# Designing a minibinder against a DUF86 domain-containing protein

The target was a DUF86 domain-containing protein from Gammaproteobacteria. Its binding site was a largely helical surface, rich in leucines and bordered by arginines and lysines. All structures and binding effects described here were computed, and none was measured.

Target sequence: MPNELERLESLSSRFARLSDLLTQKMMRLIDELELTPDGTLLDRIQRAEKRGWVESASYLLQIRELRNLIAHEYAADRMSEIYQAVATLTPTLLAIVPKVIAHAQQLAQQYAQVGKNK

Starting binder sequence: DEESAEEEDAEEEAEMELLELLEEEEEEEEDDDDDDDDERTKGFLRRIDSIIKVNQLRMVLLQISLREL

Predicted starting complex, target first:
């Protein structure tokens, strides 16, 4: 019981940290490198589908919503539902991240060659 | 087991070091606009590389937590 709760808390914390870094730093960086107009997080999530990082933007929206729920601790019954949803969506998050990284790596190589066309 | 905990601690330490480096790179932006374009480009590329590495480490840590479930 306590060991499982600790594992779920660790999973959820790592889920939230990876989700934040992905959407708030990595995806923003890609937009900057492609000179995309600054927009909302929703715009960024919708572009992720068009960029082929995720099959449907709704998966990334669900991940974002879970990240927000994790940041707000709730009663134990509520937290159990949140933990189960995190465990269910973790494979989806893990599938998205390598695709975004590959995109960023490609852009970094291009940026190094075209540095004056900012 | 202690070996698994030590591995996780090492990866978390590496993550913290990379995050500190990333924050230092962002804070080292100066008002001096006379900086060489080559130096500014190298700084930006290091920032990109650091963000990628933190994502990779966080992905590994998340995978470990999922497996332990």
């Amino acid at each position: 019981m306590p060991n499982e709760l600790e594992r779920l808390e660790s999973l959820s914390s790592r889920f939230a940290r990876l989700s934040d870094l992905l959407t708030q730093k990595m995806m923003r960086l890609i937009d900057e490198l492609e000179l995309t107009p600054d927009g909302t997080l929703l715009d960024r999530i919708q572009r992720a589908e068009k960029r082929g990082w995720v099959e449907s933007a709704s998966y990334l929206l669900q991940i974002r919503e879970l990240r927000n729920l994790i940041a707000h601790e709730y009663a134990a019954d509520r937290m159990s539902e949140i933990y189960q949803a995190v465990a269910t969506l973790t494979p989806t998050l893990l599938a998205i991240v390598p695709k975004v990284i590959a995109h960023a790596q490609q852009l970094a190589q291009q940026y190094a060659q075209v540095g004056k066309n900012k | 087991d202690e070996e698994s905990a030590e591995e996780e601690d090492a990866e978390e330490e590496a993550e913290m070091e990379l995050l500190e480096l990333l924050e230092e790179e962002e804070e080292e932006e100066e008002d001096d606009d006379d900086d060489d374009d080559d130096e500014r480009t190298k700084g930006f590329l290091r920032r990109i590389d650091s963000i990628i590495k933190v994502n990779q480490l966080r992905m590994v840590l998340l995978q470990i937590s999922l497996r332990e479930l």

The 69-residue binder lay against the target mainly through its second helix. Binder Phe44 and Ile48 covered target Leu29 and Leu33, while farther along, binder Leu62 sat among target Leu11, Arg14, Phe15, Thr90 and Leu94. From the acidic first helix, Glu8 and Glu12 formed salt bridges with target Arg14, and Glu26 with target Lys25.

At each step, a script mutated the binder, and the variant was compared with the current lead, initially the starting design.

## Step 1: I52T + N55L + M59E

This combination was predicted to stabilize the complex and became the current lead. Binder Asn55 had been a polar residue amid target Leu21, Met26 and Ile101. Leucine kept those contacts and added target Leu22, plausibly a better match for such nonpolar surroundings. Binder Thr52 touched only target Ile101, whereas isoleucine had touched Met26, Ala104 and Gln105. Binder Glu59 retained methionine's contacts with target Leu94 and Val97 but lost Pro98. The individual contributions were not separated.

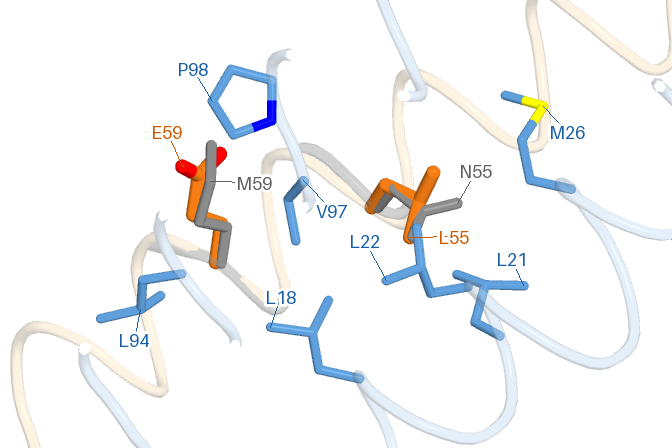
N55L and M59E near target Leu21, Leu22, Met26, Leu94 and Val97, with old side chains in gray, new ones in orange and target residues in blue. In every panel, a dashed line is a polar contact in that particular model; the text follows the consensus of the predictions, so the two can differ.

## Step 2: R47L + L61Y + E68D

These mutations were predicted to be tolerated, without improving on the current lead. Binder Leu47 still touched target Leu29 but could not form arginine's salt bridge to Glu32. Binder Tyr61 contacted target Arg14 as leucine had, while the shorter Asp68 lost a backbone hydrogen bond to target Arg7. Binder Glu8 and Glu12 released target Arg14, but binder Glu11 paired with both it and Arg17, perhaps compensating.

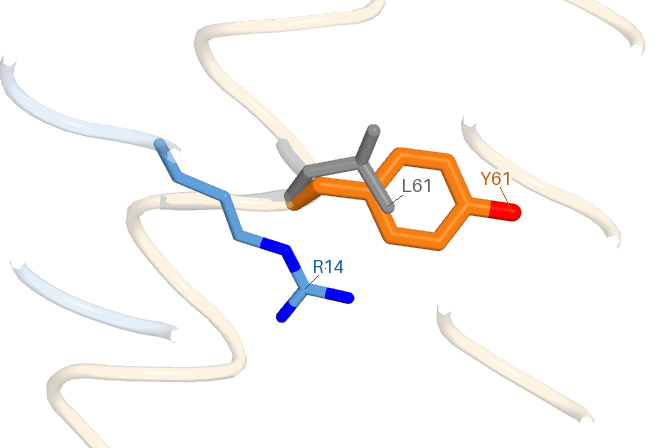
L61Y beside target Arg14.

## Step 3: E11I + F44I

The pair was predicted to be advantageous and was carried forward. Binder position 11 had no steady target contact before or after, and Ile44 covered target Leu29 and Leu33 as phenylalanine had. Nearby, binder Leu45 gained target Leu33, and binder Ile48 shifted from target Ala104 and Ala108 toward Met26. The smaller residue at 44 may have let the helix settle differently, although the contacts did not clearly explain the gain.

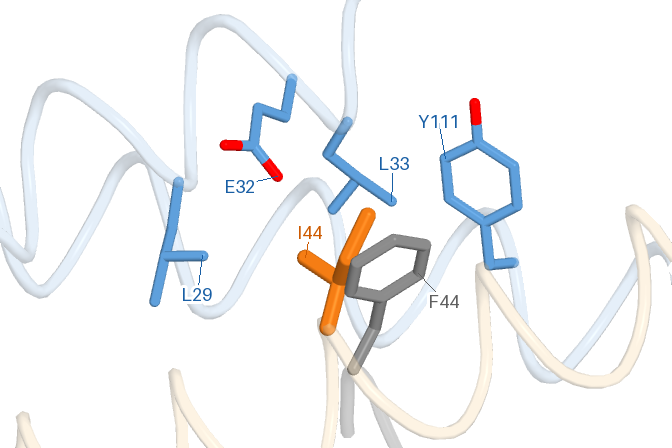
F44I among target Leu29, Glu32, Leu33 and Tyr111.

## Step 4: T52E + L61Y

Predicted to destabilize the complex, this pair was discarded. Binder Glu52 kept threonine's contact with target Ile101 and added a hydrogen bond to Gln105. Binder Tyr61 again preserved the contacts with target Arg14, but binder Ser65 lost its hydrogen bond to target Ser10. Partly burying a carboxylate beside an isoleucine may have cost more than the new bond returned, though tyrosine could also have contributed.

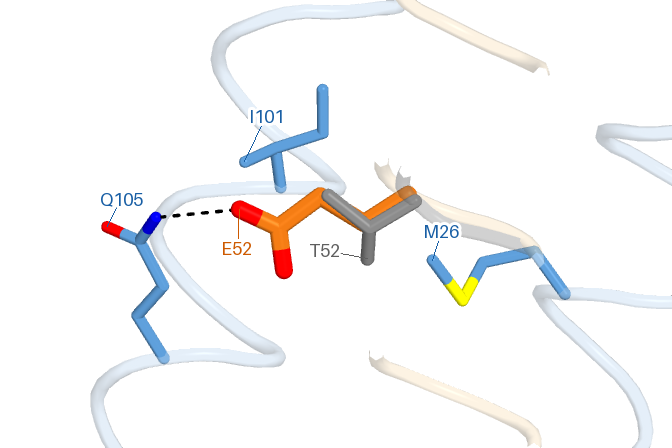
T52E near target Met26, Ile101 and Gln105.

## Step 5: I48V + V54T + L62R

This set was predicted to be severely damaging and was rejected. The variant could not be placed reliably on the target, so only the old contacts offered clues. Valine shortened binder residue 48, which had touched target Met26 and Leu29, and threonine brought a hydroxyl to position 54, beside target Leu21. Binder Arg62 introduced a positive charge where leucine had nestled against target Leu11, Phe15 and Leu94, next to the positive Arg14. That mismatch was the likeliest cause, but it was not tested alone.

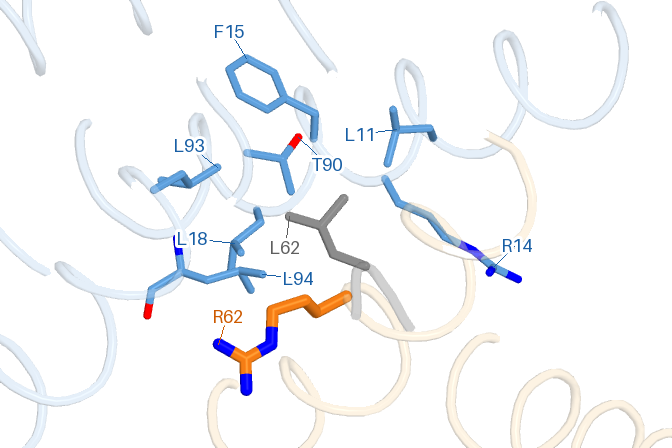
L62R, superimposed on the earlier design's pose, among target Leu11, Arg14, Phe15, Thr90 and Leu94.

## Step 6: T41Q + I48M

Together these mutations were predicted to stabilize the complex, and the variant became the current lead. Binder Gln41 kept threonine's contact with target Tyr111 and also reached Leu33. Binder Met48 retained target Met26 and Leu29 while adding Leu33 and Ala104. Both new side chains were longer and unbranched near the backbone, so either may have filled this end of the site more completely.

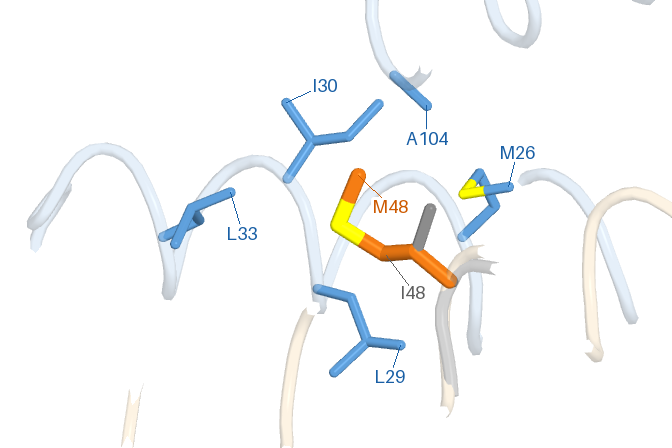
I48M among target Met26, Leu29, Ile30, Leu33 and Ala104.

## Step 7: E17A + L69V

The predicted effect was neutral, and the current lead stood. Binder position 17 made no steady target contact with either side chain. At the binder's C-terminus, Val69 touched target Arg7, Leu8 and Leu11 just as leucine had, suggesting that a smaller nonpolar residue sufficed.

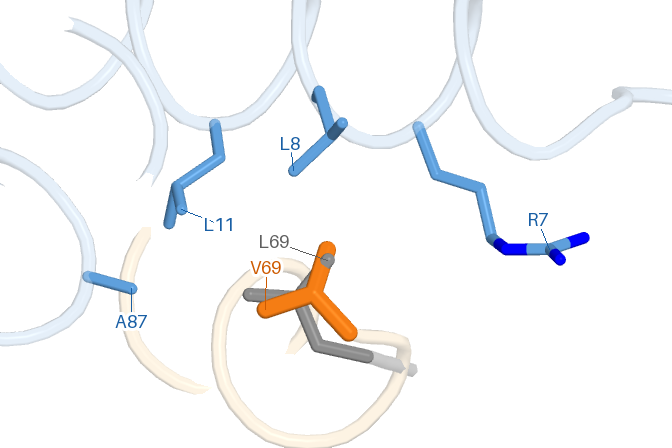
L69V beside target Arg7, Leu8 and Leu11.

## Step 8: D38R + I51V + S65A

All three together were predicted to be tolerated, but were not retained. Binder Asp38 had lacked a steady partner, and arginine placed a like charge near target Lys118. Binder Val51 kept target Leu21, Met26 and Leu29 but lost Lys25. Binder Ala65 gave up serine's hydrogen bonds to target Ser10 and Arg14 while still touching Leu11. Binder Leu66 now reached that leucine too, possibly offsetting the loss.

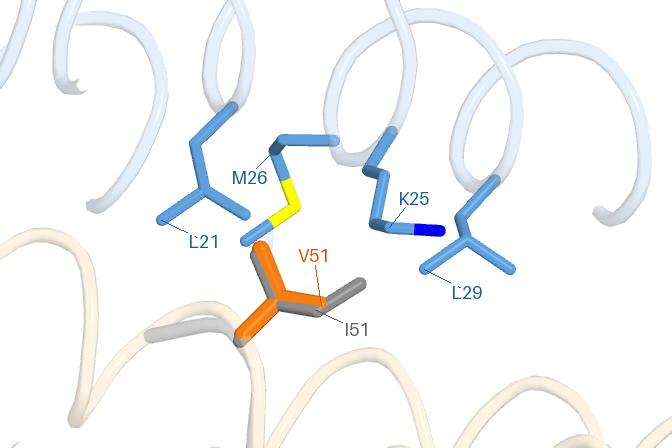
I51V among target Leu21, Lys25, Met26 and Leu29.

## Step 9: L45A + R47K

This pair was predicted to be damaging and was dropped. Binder Leu45 had rested on target Ala108, whereas alanine made no steady contact. Binder Lys47 preserved arginine's contact with target Leu29. Lost nonpolar packing at position 45 was therefore the more plausible explanation, although the lysine's effect was not isolated.

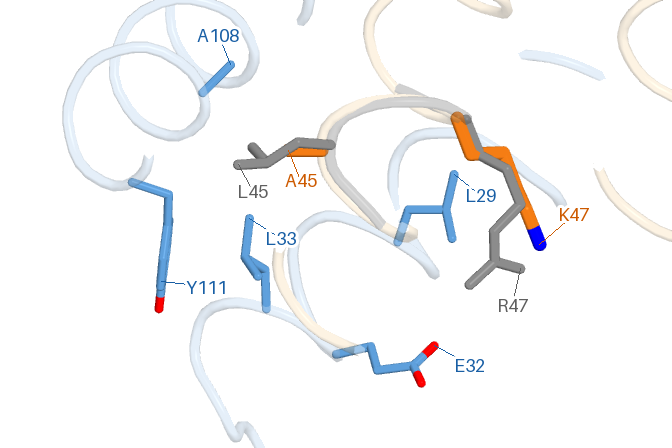
L45A and R47K near target Leu29, Glu32, Leu33, Ala108 and Tyr111.

## Step 10: I51V + S65A + L69V

Predicted stability was essentially unchanged, so the current lead was kept. Binder Val51 this time lost target Leu29 rather than Lys25, and Val69 kept leucine's contacts. Binder Ala65 again forfeited its hydrogen bonds as binder Leu66 gained target Leu11. Bonds at an exposed edge compete with water and may have been worth little.

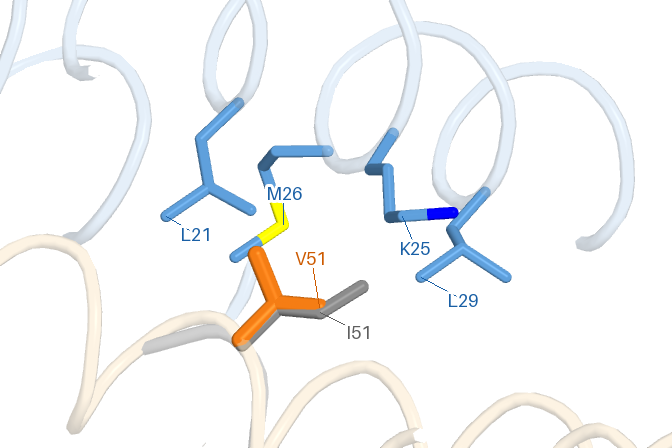
I51V beside target Leu21, Lys25, Met26 and Leu29.

## Step 11: L22Y + L66F

These two aromatic mutations were predicted to destabilize the complex and were set aside. Binder Tyr22 added target Leu29 to leucine's contact with Lys25. Binder Phe66 added target Leu11 and Ala87 to Thr90 and Pro91. However, binder Ile51 lost target Leu29, and binder Glu59 lost target Leu94. One or both rings may have enlarged the rim of the interface at the expense of its central fit.

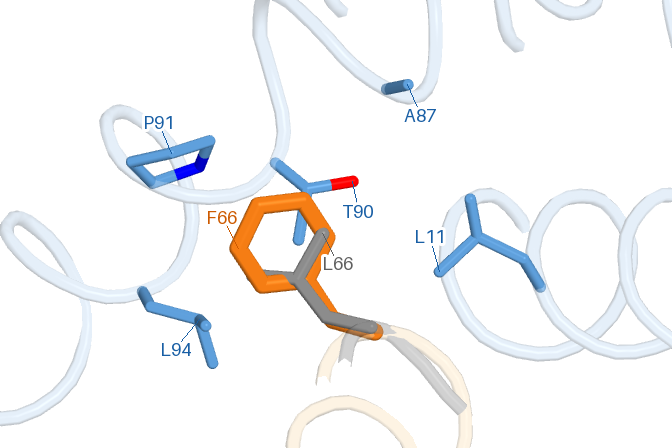
L66F among target Leu11, Ala87, Thr90, Pro91 and Leu94.

## Step 12: S65A + E68A

The two alanines were predicted to be tolerated, leaving the current lead in place. Binder Ala65 again touched target Leu11 without serine's hydrogen bonds, and position 68 only grazed target Arg7 before and after. Neither polar side chain appeared essential.

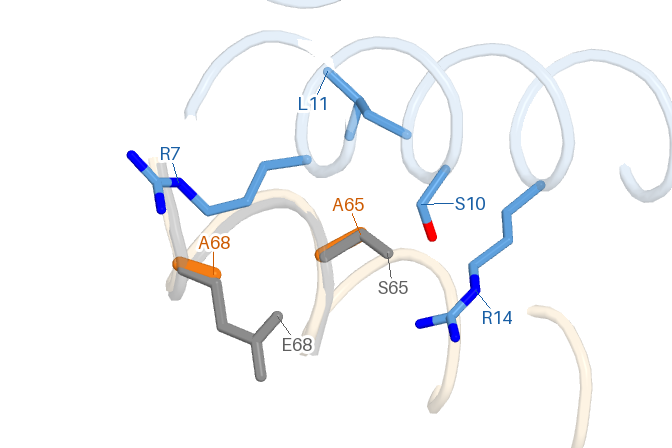
S65A and E68A near target Arg7, Ser10, Leu11 and Arg14.

## Step 13: I51V + L69V

This pair was predicted to be neutral and was not adopted. Binder Val51 lost target Leu29, binder Met48 lost target Met26, and Val69 kept its partners. Valine apparently preserved enough nonpolar packing at both positions.

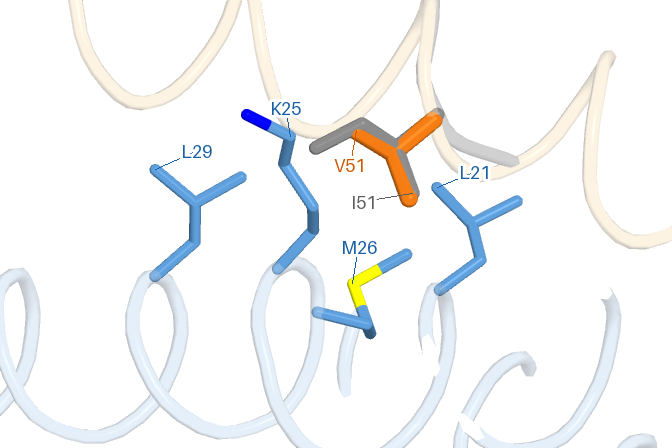
I51V facing target Leu21, Lys25, Met26 and Leu29.

## Step 14: D38R + I51V + I64M

No appreciable change in stability was predicted, and the current lead remained. Binder Arg38 touched target Gly115, while Val51 kept all of isoleucine's partners. Binder Ile64 had only brushed target Arg14, and methionine made no steady contact, so little was at stake there.

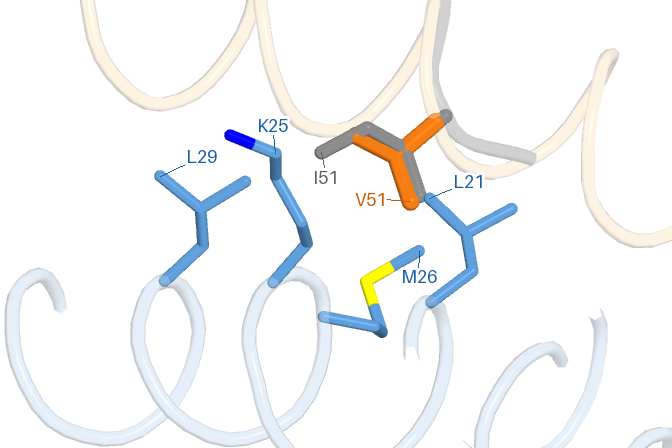
I51V against target Leu21, Lys25, Met26 and Leu29.

## Step 15: L22F + E59K

The combination was predicted to be damaging and was rejected. Binder Phe22 still touched target Lys25, and Lys59 still touched target Leu94 and Val97, but binder Ile51 lost target Lys25 and Leu29. As in step 11, a ring at binder position 22 may have disturbed the neighboring packing. The charge reversal at 59 could also have been unfavorable near the target's arginines.

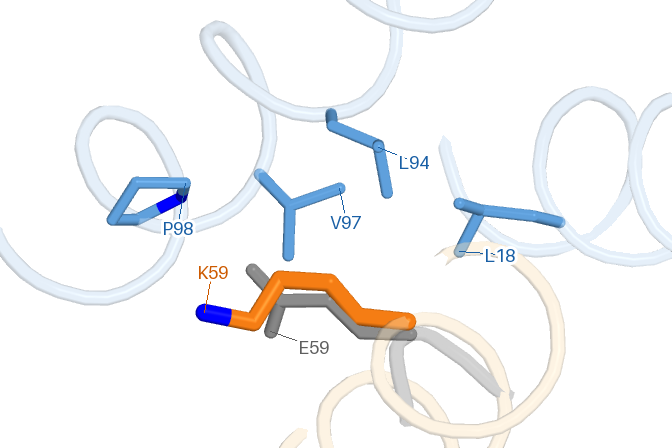
E59K near target Leu18, Leu94, Val97 and Pro98.

## Step 16: E8Q + L61Y

This pair was predicted to destabilize the complex greatly and was discarded. Neutral binder Gln8 could not keep the salt bridge to target Arg14, and the bridge from binder Glu12 also vanished. Binder Tyr61 still touched that arginine but lost the backbone hydrogen bond to it. Tyrosine had been tolerated in step 2, when binder Glu11 took over the pairing, but that residue was now isoleucine. Leaving target Arg14 without an acidic partner probably mattered, though neither mutation was tested alone.

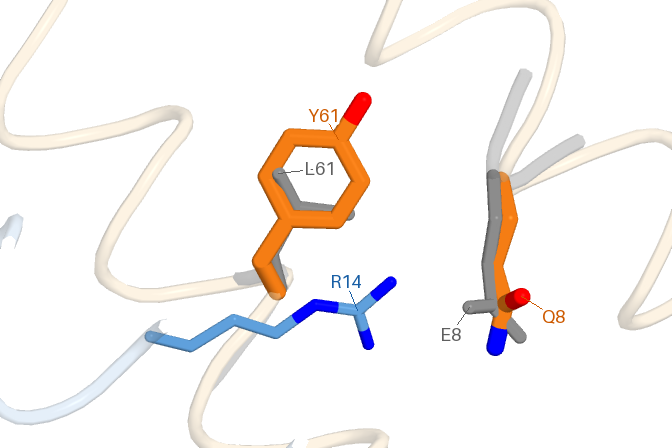
L61Y and E8Q around target Arg14.

## Step 17: I51V + V54I + I64M + L69V

This set was predicted to be advantageous and became the current lead. Binder Val51 and Val69 kept their predecessors' partners, Met64 made no steady contact, and binder Leu66 gained target Leu11. Binder Ile54 touched target Leu21 as valine had, but with an extra carbon. Because the other three mutations had appeared in neutral variants, fuller packing at 54 was a reasonable guess, although a combined effect remained possible.

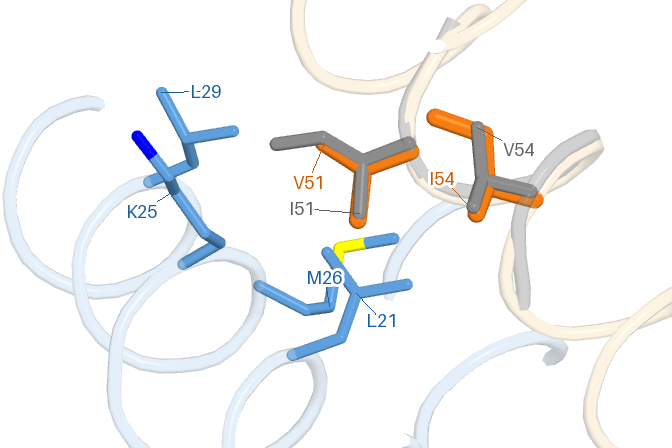
I51V and V54I near target Leu21, Lys25, Met26 and Leu29.

## Step 18: D38R + S65A + R67A

These mutations were predicted to be tolerated and were not carried forward. In the current lead, binder Asp38 formed a salt bridge with target Lys118, which arginine exchanged for a hydrogen bond to the backbone of target Tyr111. Binder Ala65 again kept only target Leu11, and position 67 had no steady contact either way. The polar contacts involved seemed dispensable.

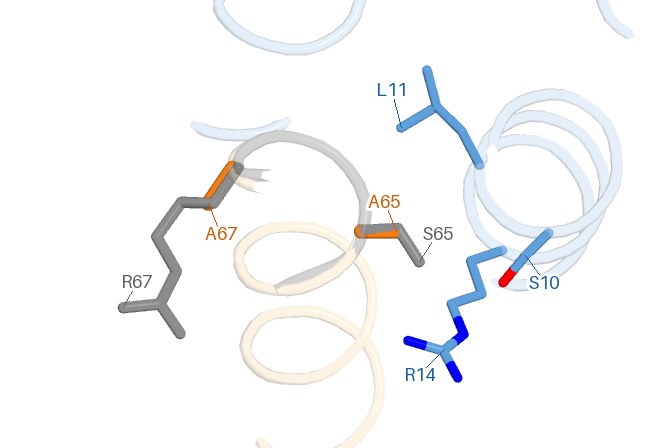
S65A and R67A near target Ser10, Leu11 and Arg14.

## Step 19: D36G + D38R + S65A

The predicted effect was neutral, and the current lead was retained. Binder loop position 36 made no steady target contact as aspartate or glycine. Binder Arg38 gave up the bridge to target Lys118 and merely grazed Gly115, while Ala65 lost serine's hydrogen bonds. Again, these peripheral interactions appeared to contribute little.

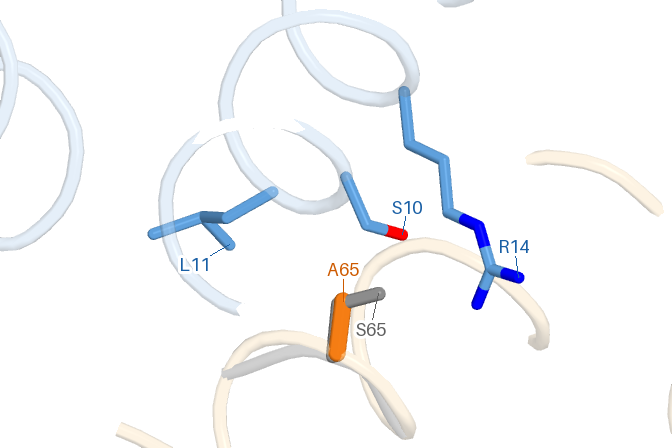
S65A beside target Ser10, Leu11 and Arg14.

## The resulting design

The best design came from step 17 and combined the mutations of steps 1, 3, 6 and 17. Its interface was modelled with confidence, and its complex was predicted to be far more stable than the starting one.

Final binder sequence: DEESAEEEDAIEEAEMELLELLEEEEEEEEDDDDDDDDERQKGILRRMDSVTKILQLREVLLQMSLREV

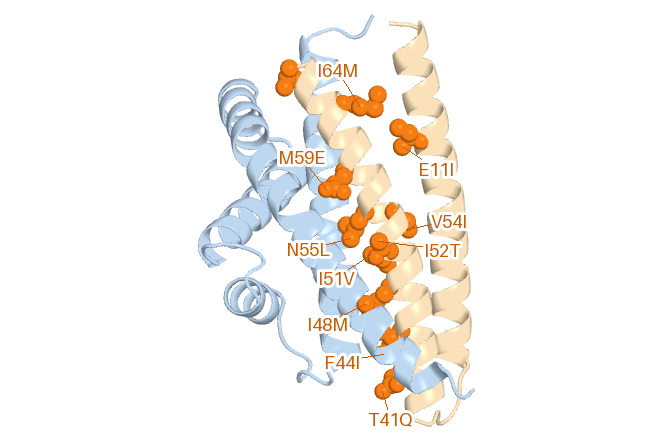
The final complex, with the target in pale blue, the binder in pale orange and side chains that differ from the start as orange spheres.

## What this target wants from a binder

The predictions favored a continuous nonpolar face on the binder's second helix. Binder Ile44, Leu45 and Met48, flanked by Gln41, covered the region around target Leu29, Leu33, Ala108 and Tyr111. Binder Val51, Ile54 and Leu55 gathered around target Leu21, with Arg58 lying alongside and bonding to the backbone of target Arg17. Binder Leu62, Leu66 and Val69 covered the patch around target Leu11, Phe15 and Thr90. Threonine at binder position 52 and glutamate at 59 fitted along this face.

The predictions also favored acidic partners for target Arg14, supplied by binder Glu8 and Glu12. By contrast, binder positions 38, 65 and 68 accepted changes to their polar side chains.

Mutations tested only in combination remained suspects rather than proven causes. With that caution, the predictions argued against a positive charge at binder positions 59 or 62, glutamate at 52, alanine at 45, a neutral residue at 8, and aromatic rings at 22 or 66. Tyrosine at 61 never featured in a predicted gain. Overall, well-fitted aliphatic side chains were favored over simply adding bulk or contacts.